The target is the hemolymph lipopolysaccharide-binding protein of Dufourea novaeangliae.

Target sequence: MKPGIGAYKYHNRKRVWNAARKSCLDEGGQLAVLNTEQEEKFLKEWIQKENLDRIWLGIHDLFEEGEWVTLTGESLDVAGFERWSTVWPNQPDNYGGRQNCGVLIKEGGLDDVECDATISYICEITLC

Starting minibinder sequence: GGEPEVTFFGKMTEEDVERIVKVVKDFLEKENAIYSITIENEDGNKKIIFRPYDPDVDEEEIARRILKNVYDLFNQ

Backbone model:
């Protein structure tokens, strides 16, 4: 496997988190998961170009509140990017008690949102 | 940008870029699909962006096949 090359495809149709996840699986990929600061910058610039506020990421704390994991079950520190946004204080704050799915926001960094929100997304396929 | 835009991002040698571009260009020529190709350097990484110009074909299907052709290049 050649390390560090991904293929990315943007979907402008907005979907709830699980539908976006399934959409990416249907293409042989997954919801994008941030592994580096460089990947965050790349995706942040993409969503700004598309005039979007945020995109779904392949992270959630549905199994245990406050324990954020990727779709493959890795903790965020193992995945390689865990910087929560400073736009709102005390993120992730689980506002309303149902914010169990993660997004990348246009200002940069992670934010938690309700999994039944309808949000655009980017699918990632790791090459090799 | 439209939904059919496909981007490859990461650490790539010049040879990696040439292989990806060649495979995709050969495929697009066979399909009579017209795409623009942009290559950028970003903090030690490379970005290869494929965007449709004015396609007469199913742009979503072409995008999926671009992904498959490049995936096969790296996993063969």
């Amino acid at each position: 496997m050649k390390p560090g090359i991904g293929a990315y495809k943007y979907h402008n149709r907005k979907r709830v988190w699980n539908a976006a996840r399934k959409s990416c699986l249907d293409e042989g990929g997954q919801l994008a998961v941030l592994n580096t600061e460089q990947e965050e910058k790349f995706l942040k610039e993409w969503i700004q170009k598309e005039n979007l506020d945020r995109i779904w990421l392949g992270i959630h704390d549905l199994f245990e509140e406050g324990e954020w994991v990727t779709l493959t079950g890795e903790s965020l520190d193992v995945a390689g990017f865990e910087r929560w946004s400073t736009v709102w204080p005390n993120q992730p704050d689980n506002y309303g008690g149902r914010q169990n799915c993660g997004v990348l926001i246009k200002e940069g960094g992670l934010d938690d949102v309700e999994c039944d929100a309808t949000i655009s997304y980017i699918c990632e396929i790791t090459l090799c | 940008g439209g939904e059919p835009e496909v981007t490859f991002f990461g650490k790539m040698t010049e040879e990696d870029v040439e292989r990806i571009v060649k495979v995709v260009k050969d495929f697009l020529e066979k399909e009579n699909a017209i795409y623009s190709i942009t290559i950028e350097n970003e903090d030690g990484n490379k970005k290869i962006i494929f965007r449709p110009y004015d396609p007469d074909v199913d742009e979503e299907e072409i995008a999926r096949r671009i992904l498959k052709n490049v995936y096969d290049l790296f996993n063969q």

Nothing here is measured in a lab: every structure and every outcome is a computed prediction.

The first candidate changes the binder's E to M at position 5. This loop glutamate rests against target W46 and forms a salt bridge with K49, close to the like-charged E50. Introducing the mutation lowers predicted affinity, and the starting design remains the incumbent. The variant cannot be placed reliably on the target. Methionine cannot pair with lysine's charge, which may explain the loss.

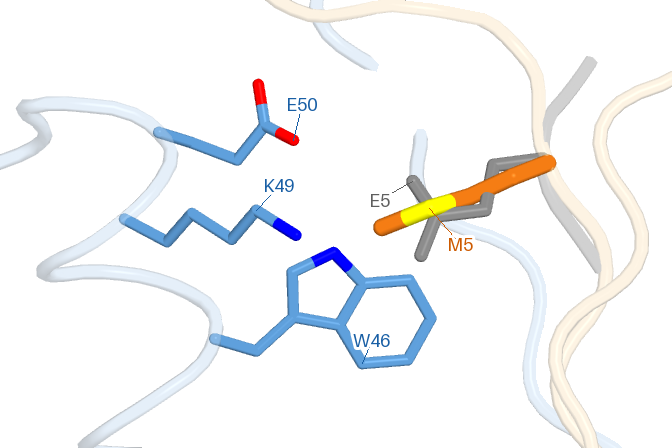
E to M at binder position 5 with target W46, K49 and E50, the old side chain gray, the new one orange and target residues blue. Throughout, dashed lines are the polar contacts of just the one model drawn; the text goes by what most predictions agree on, which may be fewer bonds.

Next comes L to F at position 67, in the binder's second helix, where leucine touches only target K9. The binder with this mutation is predicted to outbind the incumbent by a wide margin and replaces it. The ring reaches target A7, Y8, K9, E27, C123, E124 and I125, while binder R64, K68 and V70 gain contacts and Y71 and F74 each lose one. The larger nonpolar side chain probably fills space that leucine leaves open.

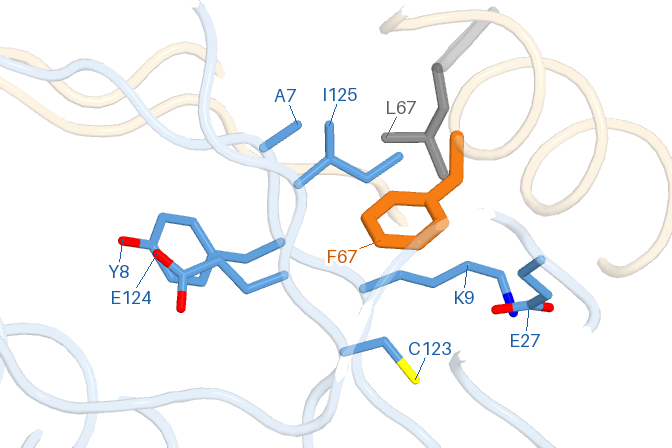
L to F at position 67 with target A7, Y8, K9, E27 and C123 to I125.

The mutation E to N at position 3 alters a binder loop residue near the like-charged target E50. Modelled in complex, the variant seems no different as a binder and is not kept. Asparagine makes no lasting contact, so any repulsion it relieves is probably minor.

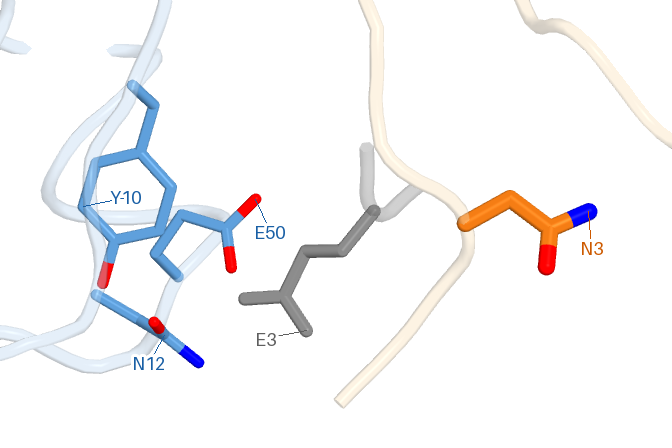
E to N at position 3 with target Y10, N12 and E50.

With F to E at position 67, the binder trades the ring lying across target A7 to K9, E27 and C123 to I125 for an acid. The mutation sharply lowers predicted affinity and is discarded. No dependable arrangement of the complex emerges. A carboxylate is likely costly to bury here, especially beside target E27 and E124.

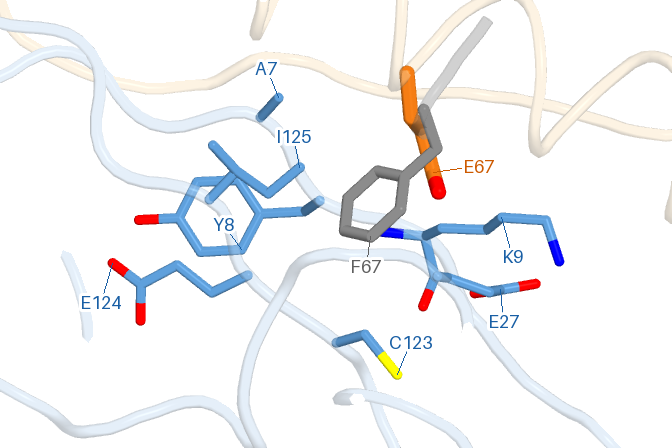
F to E at position 67, overlaid on the earlier pose, with target A7 to K9, E27 and C123 to I125.

The following candidate carries V to M at position 24, a site in the binder's first helix with no persistent target contact. It is predicted to outbind the incumbent and takes its place. Methionine also stays off the target, while binder N75 gains contact with target C128 and V70 loses L127. The effect may pass through the binder's own packing, but the contacts do not explain it.

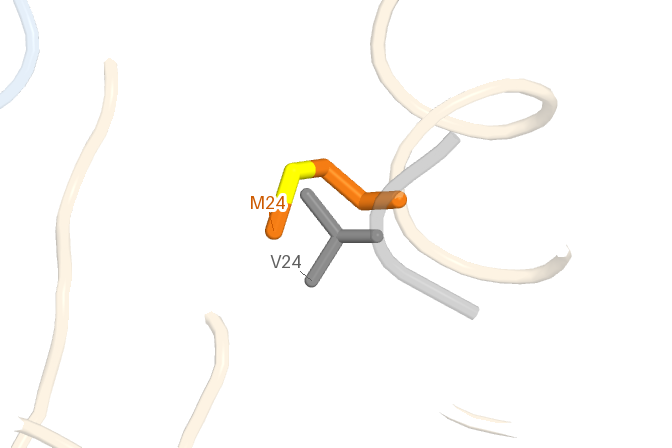
V to M at position 24, with no target residue near enough to draw.

In the binder's third strand, P to I at position 52 replaces another residue without a stable target contact. The modelled variant appears to be a much weaker binder and is dropped. Isoleucine makes no lasting contact either, yet binder F74 loses target L127 and N75 loses C128. Proline's constrained backbone may help hold the fold in shape.

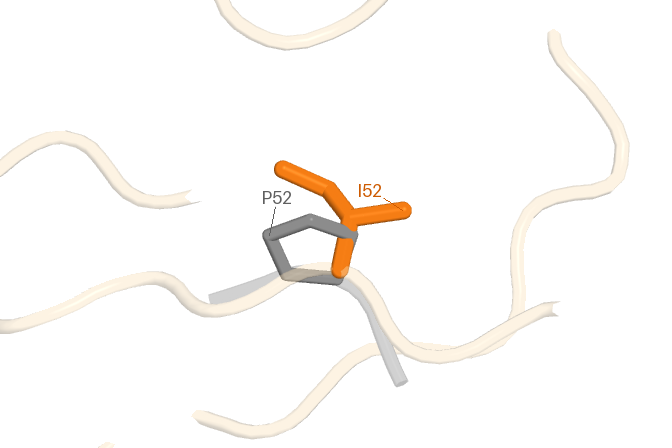
P to I at position 52, with no target residue near enough to draw.

The mutation V to F at position 6 falls in the binder's first strand, where valine grazes target Y8. Introducing it reduces predicted affinity, so valine stays. The ring only brushes target Y8 and K9, and binder E5, F67 and V70 lose their contacts with W46, E124 and A7, respectively. The added bulk may disturb how strand and helix sit together on the target.

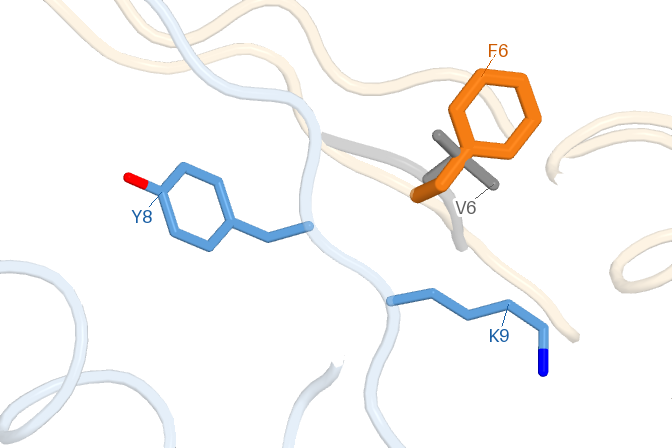
V to F at position 6 with target Y8 and K9.

Another candidate makes E to A at position 5, removing the binder side chain that meets target W46 and K49. It is predicted to underperform the incumbent badly and is set aside. Alanine loses both interactions and merely skims target Y8 to Y10. Binder K47 now nears the like-charged target K49, and V70 and N75 lose contacts. Together with the methionine result, this suggests that glutamate's charge matters as well as its reach.

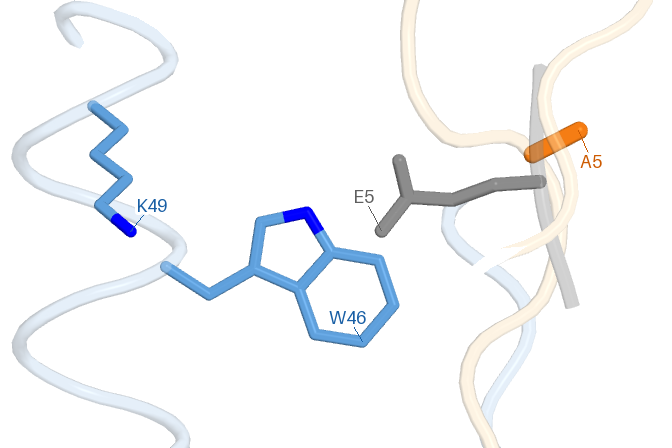
E to A at position 5 with target W46 and K49.

In the binder's second helix, F to W at position 74 enlarges a ring that touches target M1 and L127. The modelled variant seems to bind about as well and is not adopted. Tryptophan keeps L127 and exchanges M1 for I5, so this nonpolar patch apparently accepts either ring.

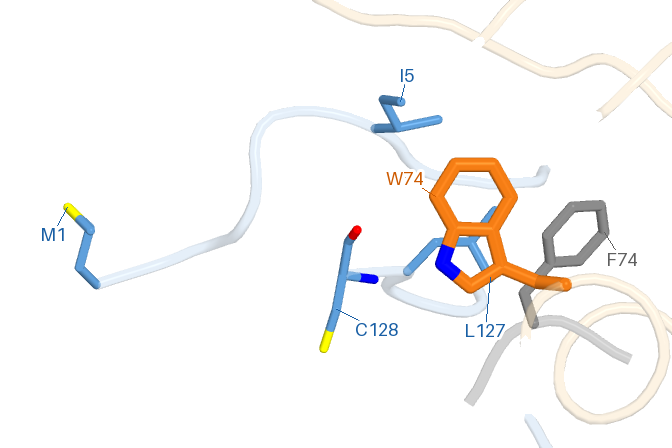
F to W at position 74 with target M1, I5, L127 and C128.

The mutation F to L at position 67 restores the binder's original residue in place of the ring spanning target A7 to K9, E27 and C123 to I125. It lowers predicted affinity, and phenylalanine stays. Leucine keeps A7, K9, E27 and I125 but misses Y8, C123 and E124, again suggesting that it underfills the site.

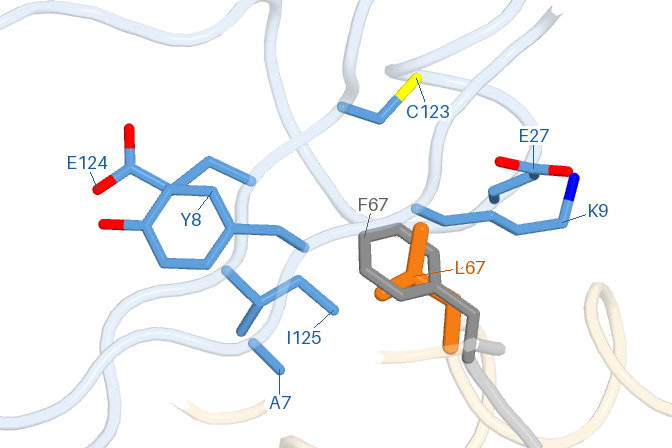
F to L at position 67 with target A7 to K9, E27 and C123 to I125.

Next is G to K at position 2, where the binder's loop backbone hydrogen-bonds to target E50. This binder is predicted to match the incumbent, which stands. Lysine makes only glancing contact with E50, so the opposite charges seem to offer no net gain.

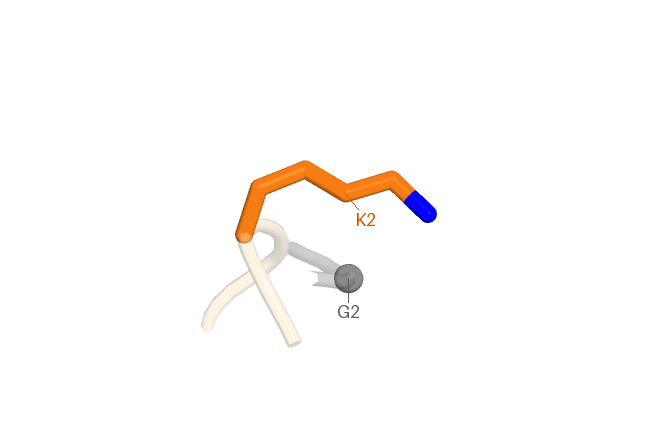
G to K at position 2, with the old binder overlaid on the new pose and no target residue near enough to draw.

The mutation Y to V at position 71 shrinks a residue of the binder's second helix that leans on target I125. In the modelled complex the variant seems just as capable a binder, and it is not kept. Valine still reaches I125, so a small nonpolar group apparently suffices.

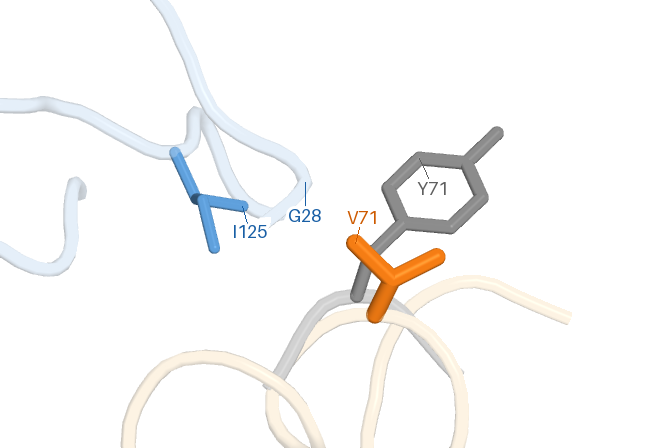
Y to V at position 71 with target G28 and I125.

In the binder's first helix, D to E at position 16 lengthens an acid lying against target M1 and I5. Introducing it leaves predicted affinity about level, and the incumbent holds. Glutamate retains only I5, suggesting that this contact with M1 counts for little.

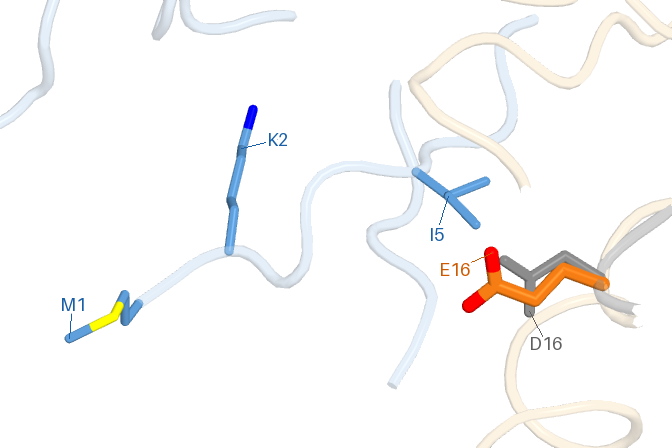
D to E at position 16 with target M1, K2 and I5.

The candidate with F to M at position 67 puts a flexible chain where the binder's ring covers target A7 to K9, E27 and C123 to I125. It is predicted to match the incumbent and does not displace it. Methionine keeps all those contacts except E124, including Y8 and C123, which leucine misses. Nonpolar reach therefore seems more important than aromaticity.

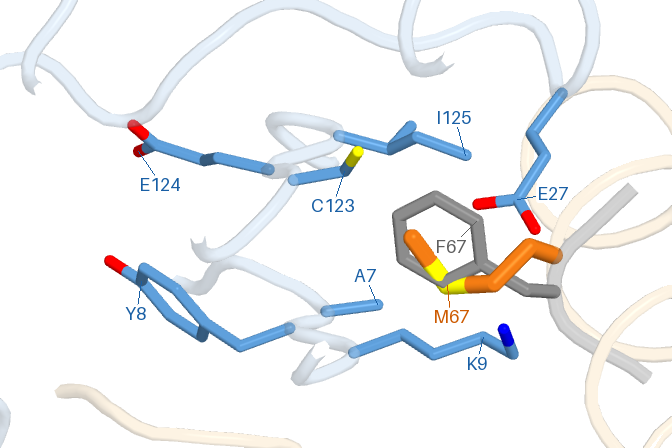
F to M at position 67 with target A7 to K9, E27 and C123 to I125.

The mutation F to Y at position 9 adds a hydroxyl in the binder's first strand. Here phenylalanine nestles against target Y8, Q38 and F42, and its backbone hydrogen-bonds to that of G6. The modelled variant seems no different as a binder and is passed over. Tyrosine keeps everything and adds a hydrogen bond to Q38's backbone, which may only repay the cost of displacing water.

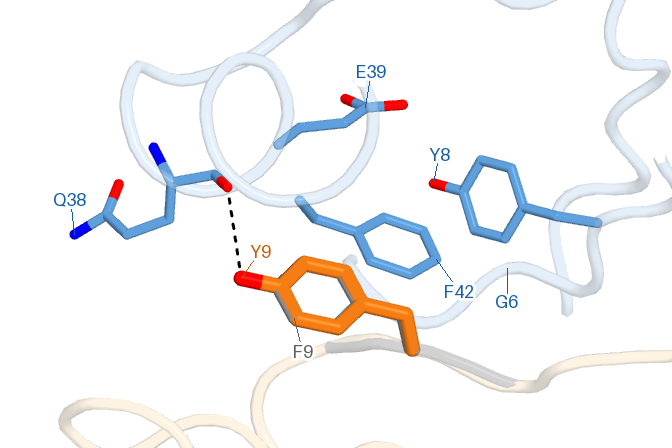
F to Y at position 9 with target G6, Y8, Q38, E39 and F42.

In the binder's second helix, E to Q at position 60 neutralizes a residue salt-bridged to target K9. Introducing it preserves predicted affinity, and the incumbent is unchanged. Glutamine holds no regular contact, so this bridge appears dispensable.

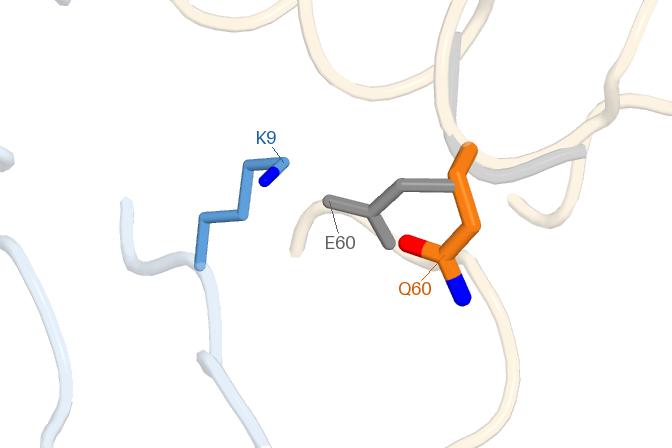
E to Q at position 60 with target K9.

The mutation F to A at position 9 removes the binder ring that sits among target Y8, Q38 and F42. This binder is predicted to underperform the incumbent and is discarded. Alanine keeps the backbone bond to G6 and still touches Y8 and F42, but loses Q38. A methyl group probably covers too little of the surface that either ring buries.

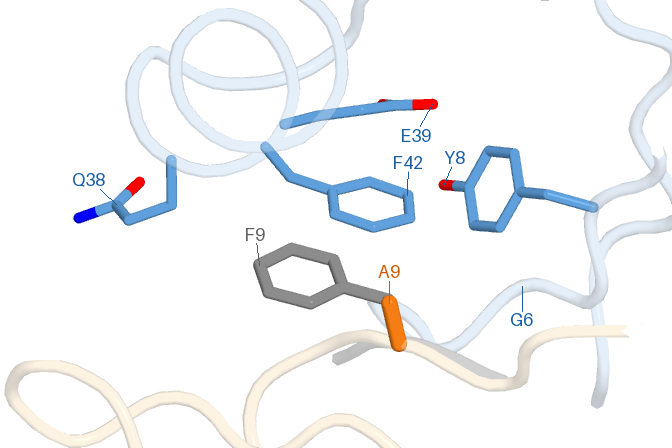
F to A at position 9 with target G6, Y8, Q38, E39 and F42.

With K to E at position 68, a charge is reversed where the binder's second helix rests on target E27. The modelled variant seems to bind equally well and is not adopted. Glutamate touches E27 too, suggesting that this contact depends little on charge.

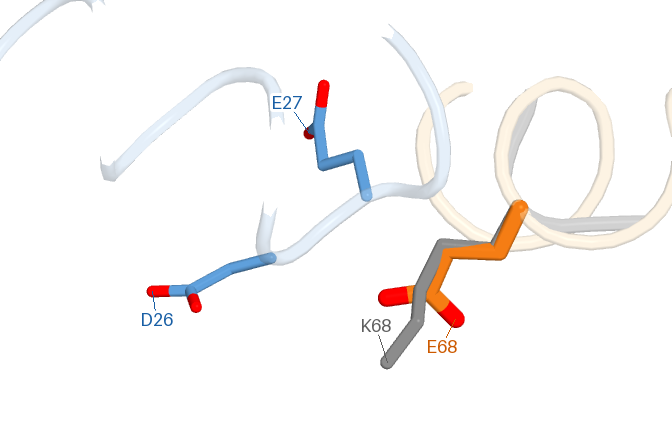
K to E at position 68 with target D26 and E27.

The best design carries L to F at position 67 and V to M at position 24, and is predicted to bind far better than the start.

Final sequence: GGEPEVTFFGKMTEEDVERIVKVMKDFLEKENAIYSITIENEDGNKKIIFRPYDPDVDEEEIARRIFKNVYDLFNQ

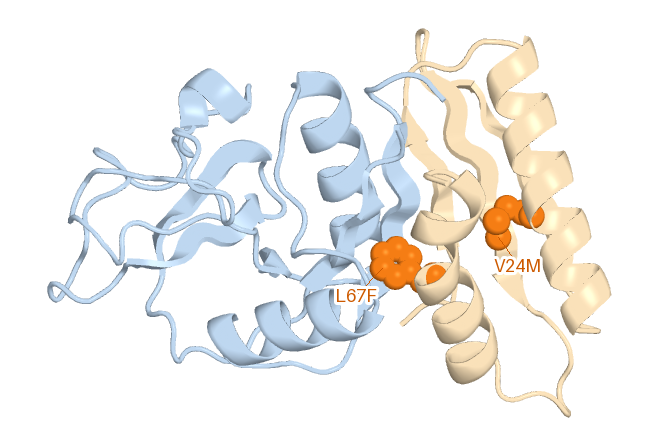
The final complex, with the target pale blue, the binder pale orange and the side chains that differ from the start as orange spheres.

The predictions favor a binder whose first strand pairs with the target's, with binder T7 and F9 bonding to the backbone of target Y8 and G6. Position 9 does best with an aromatic ring against target Y8, Q38 and F42, and position 5 with a glutamate reaching W46 and K49. On the second helix, position 67 calls for a large or long nonpolar side chain, phenylalanine or methionine, between target A7 to K9 and C123 to I125. Away from the interface, methionine at 24 and proline at 52 are favored. Binder positions 2, 3, 16, 60, 68, 71 and 74 tolerate the substitutions tried. The predictions argue against an acid or leucine at 67, methionine or alanine at 5, alanine at 9, a bulky ring at 6 and isoleucine at 52.